# Fitting a minibinder to the toxin HicA

This site on HicA, a toxin from Chloroflexota, poses a mixed chemical problem. Its strands carry arginine and lysine beside greasy side chains, while the adjoining helical surface presents aspartate among hydrophobic and aromatic residues. A binder has to cover the nonpolar parts without stranding the charges.

The target sequence: MTGLPPLKVREVVKGLQTLGFEKIRQKGGHAIFHHQDCRRALIPIHPAKTVSPYLLSDILKHLEIEENEFLRAAGRR

The starting 71-residue minibinder: QKPPSKEELRELFDLAMDALETGSEEAFERLMERAREMGFETLEELAAALRKQKSAAYAMVGEELLDELEQ

This is the structural model for those sequences.
């Protein structure tokens, strides 16, 4: 269960970049994002799409990022 | 057989990400060496197992590993 709204791919990328993640490679419909502390994940990059709250919550859990922290980084709080 | 533990899945995820980031044969060999110790005989078996995970982060890695097999 998550309190995240759906975010556009652009908003997710903004949040990750604000938190220090860089896109280092794009493969198919996903991009690899990597932080200097070795955290990393694949992010869907379909240009006209949103990232569902369930998917984003799961990605953030995997990256150990708190949801409100991410929303602030993405410009949504 | 027995599903991998949470820690084993994280280890496979990290090795798979190394392989996907570098594209290097050595990284894929390290991934498969470890995967075989856990009962996955082929990259296809590992990718299918990752795709079935509830974690979407892991499932997306499984999808990308299958895409590598098409090359």
């Amino acid at each position: 269960m998550t309190g995240l709204p759906p975010l556009k791919v652009r908003e997710v990328v903004k949040g990750l970049q604000t938190l220090g993640f860089e896109k280092i490679r794009q493969k198919g419909g996903h991009a690899i994002f990597h932080h200097q502390d070795c955290r990393r994940a694949l992010i869907p990059i379909h240009p006209a799409k949103t990232v569902s709250p369930y998917l984003l919550s799961d990605i953030l859990k995997h990256l150990e990022i708190e949801e409100n922290e991410f929303l602030r980084a993405a410009g949504r709080r | 057989q027995k599903p991998p533990s949470k820690e084993e899945l994280r280890e496979l995820f990290d090795l798979a990400m190394d392989a996907l980031e570098t594209g290097s044969e050595e990284a894929f060999e390290r991934l498969m060496e470890r995967a075989r110790e856990m009962g996955f005989e082929t990259l296809e078996e590992l990718a299918a197992a990752l795709r079935k995970q509830k974690s979407a982060a892991y499932a997306m890695v499984g999808e990308e590993l299958l895409d590598e097999l098409e090359q």

The binder's helix 1 lies mainly against the target's strands, around Ile32 and Arg40, and its helix 4 spans target Leu42, Asp58 and His62. Each mutant is built on the running best and compared with it. Every structure and effect here is a computer prediction, with nothing measured in a lab.

## D18E

With D18E in helix 1, predicted affinity falls. Binder Asp18 forms a salt bridge with target Arg40, whereas glutamate only rests against it, and binder Asp14 loses its backbone hydrogen bond to the same arginine. The charge is identical, so the extra methylene probably misplaces the carboxylate.

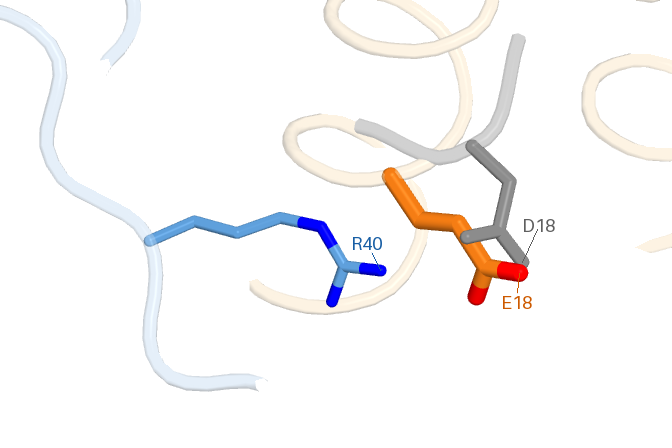
D18E beside target Arg40, with the old side chain in gray, the new one in orange and the target in blue. Dashes in these pictures mark polar contacts in a single prediction; the discussion ignores those that don't recur across predictions.

## E21L and K54L

This mutant pairs E21L in helix 1 with K54L in a loop, and predicted affinity falls steeply. Binder Glu21 had lain against target Ile24 and Ile32 and paired with Arg40, while binder Lys54 only grazed target Asp58. The mutant cannot be placed reliably. Losing Glu21 is the likelier cause, but the swaps are not separated.

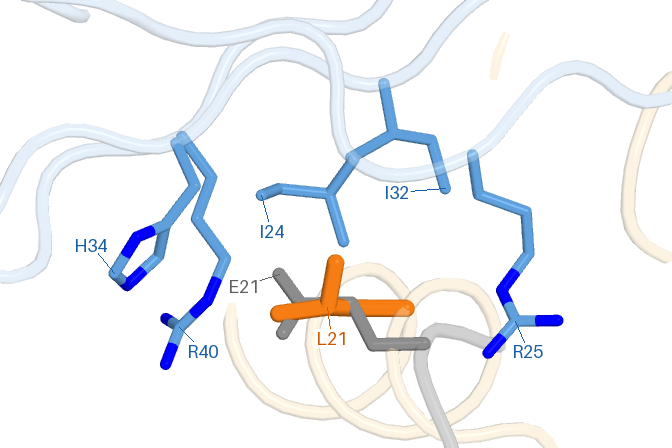
E21L with target Ile24, Arg25, Ile32, His34 and Arg40.

## M60F

Predicted affinity falls when M60F puts a ring on helix 4. Phenylalanine keeps target Leu42 and Leu55 but trades Ile59 for His30, Ile43 and Pro44. Binder Val61 comes off target Leu42, and binder Met17 off target Ile32, suggesting that the rigid bulk props the surfaces apart.

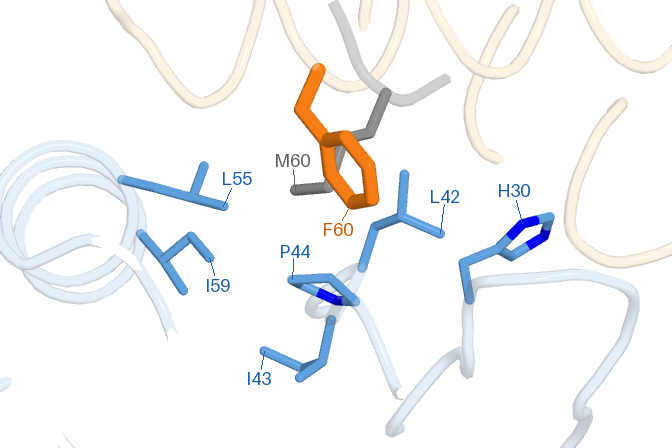
M60F among target His30, Leu42, Pro44, Leu55 and Ile59.

## G23D and S55N

Two loop swaps, G23D and S55N, arrive together, and predicted affinity rises. Where glycine hardly reached target Arg25, binder Asp23 forms a salt bridge. Binder Asn55 replaces serine's hydrogen bond to target Asp58 with one to that residue's backbone, and also leans on it. Either could help, and both enter the running best.

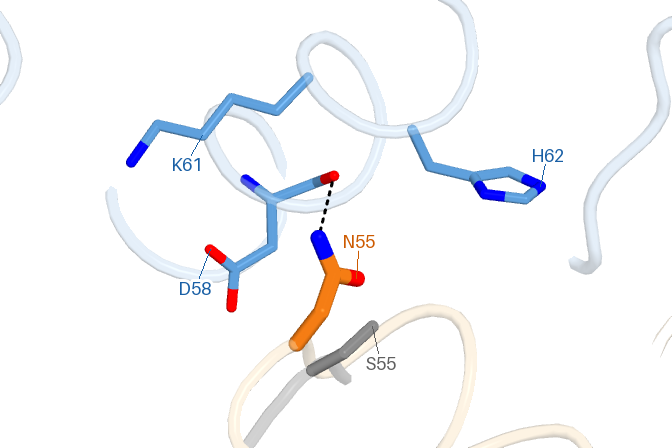
S55N near target Asp58, Lys61 and His62.

## E64Q

On making E64Q in helix 4, predicted affinity rises. The amide keeps glutamate's hydrogen bond to target His30 and its contact with Lys27, and adds packing against Leu42. That extra cover for a greasy side chain may be the benefit. The binder keeps Gln64.

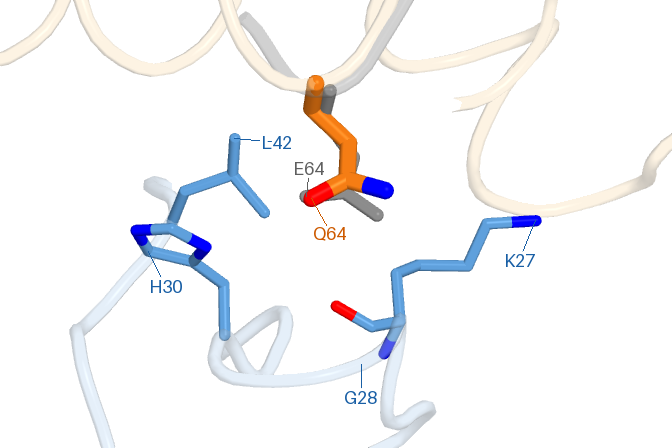
E64Q with target Lys27, His30 and Leu42.

## M17W and T22E

After M17W and T22E, both in helix 1, predicted affinity falls sharply. Binder Met17 had nestled against target Ile32, Arg40 and Ala41, whereas binder Thr22 only brushed target Arg25. Tryptophan may be too large for the space, but with two swaps and no trustworthy docking arrangement, that remains a guess.

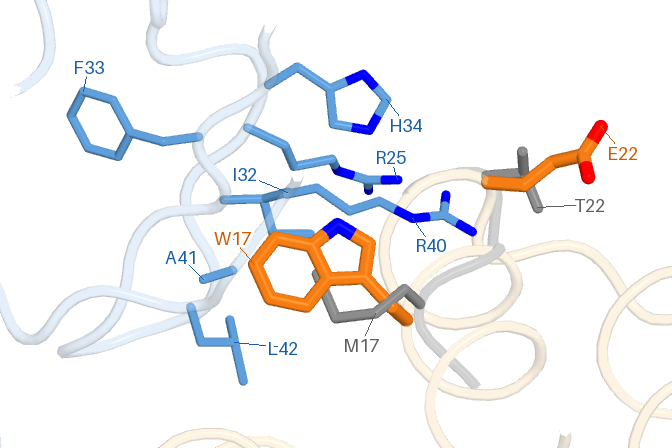
M17W and T22E laid onto the earlier design's pose, near target Arg25, Ile32, Arg40 and Ala41.

## R10K

R10K in helix 1 leaves predicted affinity essentially unchanged. Neither basic side chain holds a lasting contact with the target, so there is presumably little to gain or lose. The running best retains arginine.

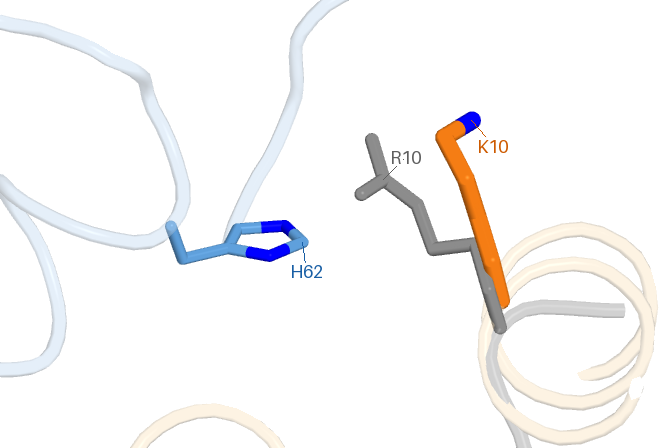
R10K and target His62.

## Q64D

Predicted affinity holds about level with Q64D. Aspartate gives up target Lys27 but still hydrogen-bonds to His30 and touches Leu42. Since an acid does about as well as the amide, charge removal alone is unlikely to explain the gain from E64Q. Glutamine stays.

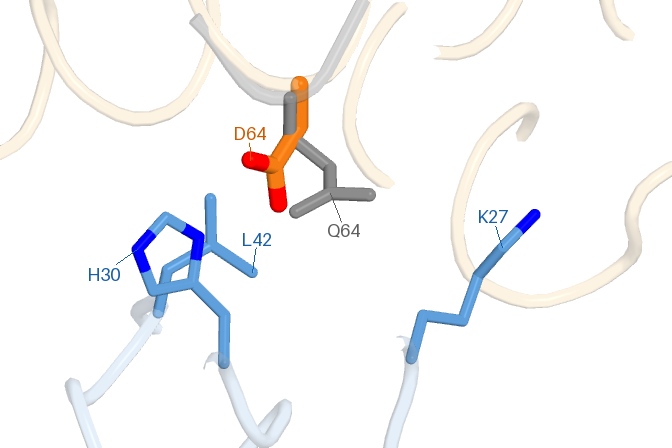
Q64D with target Lys27, His30 and Leu42.

## N55D

The loop swap N55D makes predicted affinity fall. Asparagine's hydrogen bond to the backbone of target Asp58 disappears, and the new carboxylate sits close to that residue's negative charge. Repulsion plausibly outweighs a new hydrogen bond to target His62.

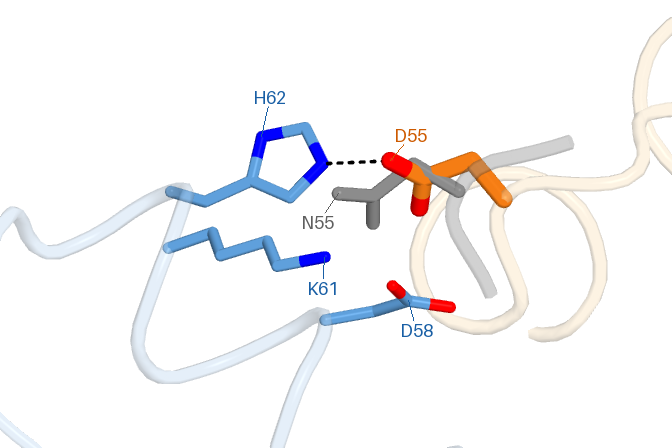
N55D near target Asp58, Lys61 and His62.

## R10K, D14N and A56R

Combining R10K and D14N in helix 1 with A56R in helix 4 brings a rise in predicted affinity. Binder Arg56 retains alanine's backbone hydrogen bond to target Asp58, adds a salt bridge to it, and stretches across Tyr54 and Leu55. Binder Asn14 keeps the backbone bond to target Arg40 but gives up a salt bridge that aspartate had by now formed, and binder Lys10 has no stable partner. Arg56 looks the likeliest contributor, though it is not tested alone. All three carry forward.

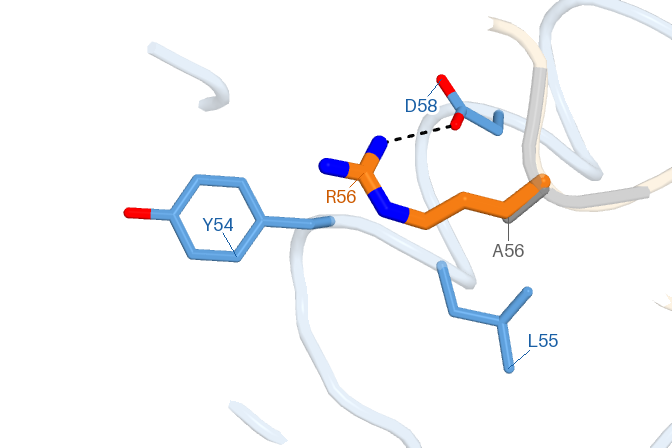
A56R with target Tyr54, Leu55 and Asp58.

## M17L

With M17L alone, predicted affinity falls a long way. Methionine touches target Ile32, Arg40 and Ala41; leucine reaches only Arg40. Backbone hydrogen bonds from binder Asn14 and Leu20 go too, so the long, unbranched side chain seems to help seat helix 1.

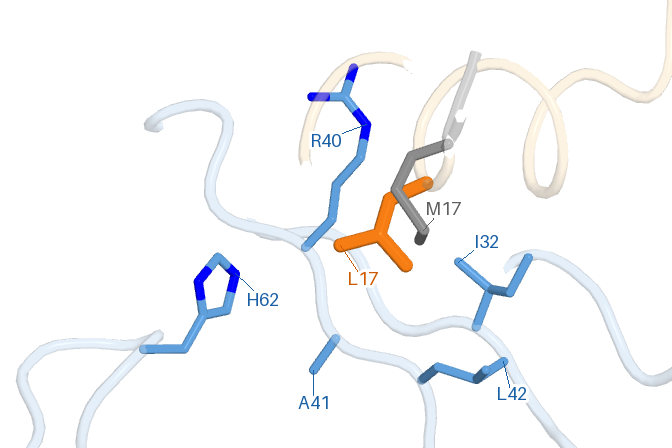
M17L among target Ile32, Arg40, Ala41 and Leu42.

## M60V

M60V shortens a helix 4 side chain, and predicted affinity rises. Valine holds target His30 and Leu42 while releasing Ile43, Pro44 and Leu55. Binder Asn14 gains a hydrogen bond to target Arg40, although binder Asn55 leaves target Asp58. Taken with M60F, this suggests that less bulk lets the binder settle better. Val60 joins the running best.

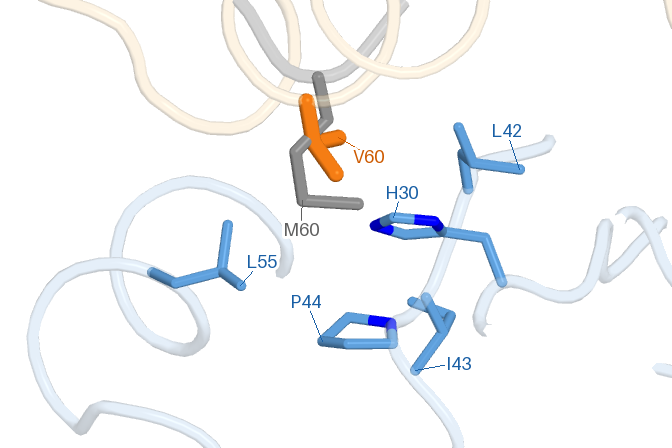
M60V with target His30, Leu42, Ile43, Pro44 and Leu55.

## F13R and Q64Y

For F13R in helix 1 plus Q64Y in helix 4, predicted affinity falls. Arginine keeps phenylalanine's contact with target His62 and adds a hydrogen bond. Tyrosine lies against target His30, Ile32 and Leu42 but lacks glutamine's hydrogen bond to His30, which now bonds to binder Glu63. Helix 1 loses hydrogen bonds to target Arg40 and Lys27, and either swap could be responsible.

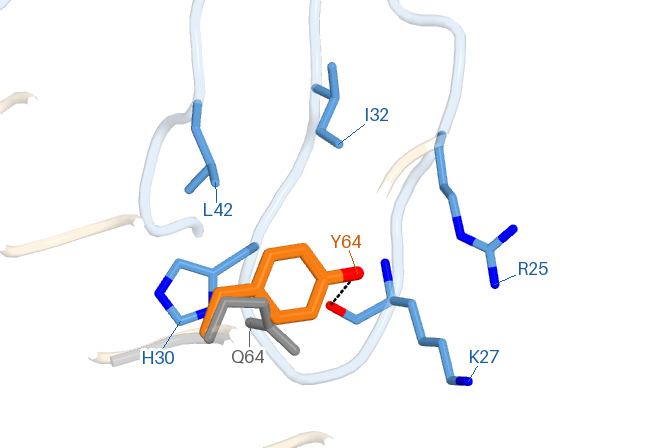
Q64Y near target Lys27, His30, Ile32 and Leu42.

## F13V, R56M and E63R

Predicted affinity falls heavily with F13V, R56M and E63R. Binder Met56 still covers target Tyr54 and Leu55 but cannot form the salt bridge to Asp58. Binder Val13 stays on target His62, and binder position 63 still only skims target His30. The missing charge pair may matter, as may the loss of binder Asn14's bonds to target Arg40.

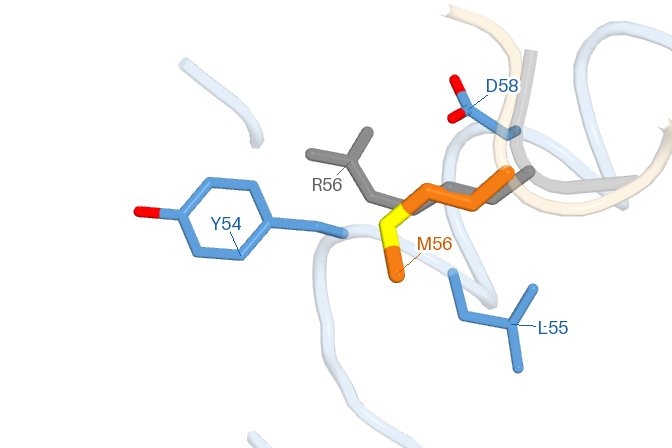
R56M with target Tyr54, Leu55 and Asp58.

## D18E on the current running best

D18E returns in this newer background, and predicted affinity falls sharply. Aspartate's salt bridge to target Arg40 vanishes, glutamate finds no consistent partner, and binder Asn14 also lets go of that arginine. Both backgrounds point to a requirement for the shorter acid.

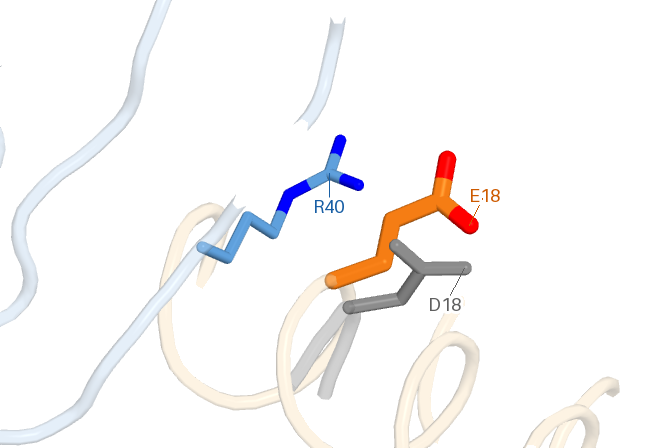
D18E and target Arg40.

## L20M, V60M and Q64T

Together, L20M, V60M and Q64T produce a large fall in predicted affinity. In helix 1, Met20 loses leucine's backbone hydrogen bond to target Lys27. Binder Met60 spreads back onto target Pro44 and Leu55, while binder Thr64 keeps target His30 and Leu42 but drops Lys27. Undoing M60V probably costs something, though the contacts do not explain so large a drop.

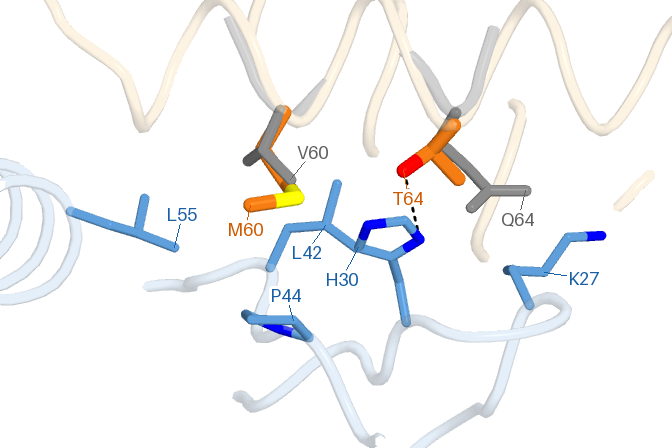
V60M and Q64T with target Lys27, His30, Leu42, Pro44 and Leu55.

## F13V, M17L and L20M

When helix 1 takes F13V, M17L and L20M, predicted affinity falls. Binder Val13 keeps target His62, but binder Leu17 misses target Ile32, and the hydrogen bonds from binder positions 14 and 20 to target Arg40 and Lys27 disappear. Binder Lys10 now reaches the target's His62 and Glu64, which may explain why the damage is less than with M17L alone.

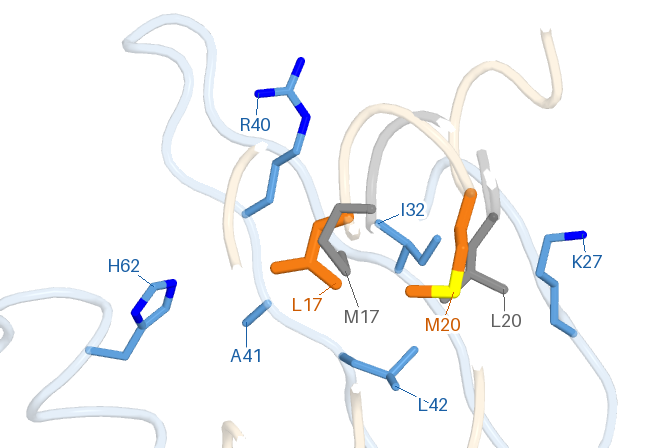
M17L and L20M near target Lys27, Ile32, Arg40, Ala41 and Leu42.

## L20M

By itself, L20M makes no appreciable difference to predicted affinity. Methionine makes only glancing contacts and loses the backbone bond to target Lys27, but binder Gln64 picks up a bond to that lysine's backbone, perhaps compensating. The earlier losses involving L20M therefore probably depend on its companion swaps. Leucine stays.

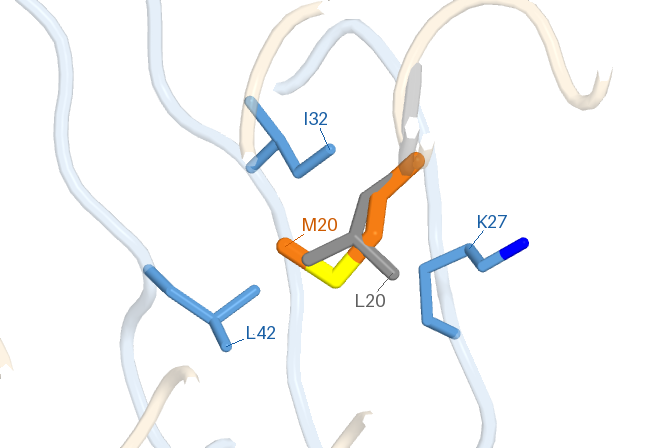
L20M with target Lys27, Ile32 and Leu42.

## What HicA wants from a binder

The best design overall is the one reached with M60V. It carries R10K, D14N, G23D, S55N, A56R, M60V and E64Q, its interface is modelled with confidence, and its predicted affinity is far above that of the start.

Its sequence: QKPPSKEELKELFNLAMDALETDSEEAFERLMERAREMGFETLEELAAALRKQKNRAYAVVGEQLLDELEQ

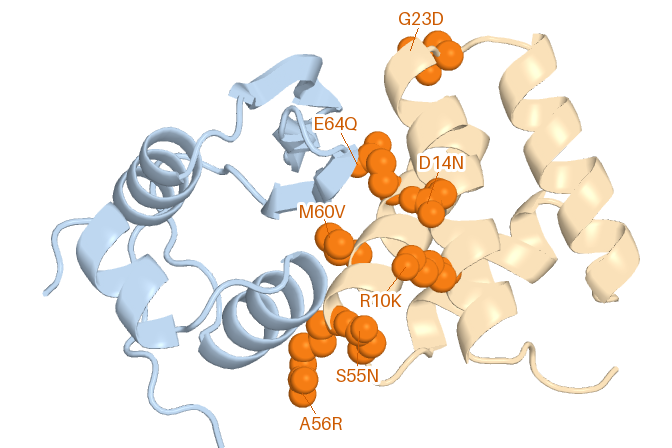
The final complex, with the target in pale blue, the binder in pale orange and side chains that differ from the start as orange spheres.

Along helix 1, the predictions favor a precise fit around target Arg40: flexible methionine at binder position 17, short aspartate at 18 and probably glutamate at 21, with position 14 supplying hydrogen bonds. Binder Phe13 covers target His62, and the loop's Asp23 pairs with target Arg25 and Lys27.

On helix 4, they favor compact valine at 60 and a polar residue at 64, glutamine or aspartate, that bonds to target His30 while touching Leu42. Arginine at binder position 56 appears to suit both the charge of target Asp58 and the surface of Tyr54 and Leu55, although its support, like that for binder Asp23, comes from combined swaps.

Conservative changes at binder positions 10 and 20 are tolerated. The predictions argue against a longer acid at 18, leucine and possibly tryptophan at 17, a bulky ring at 60, and a negative charge at 55 facing target Asp58.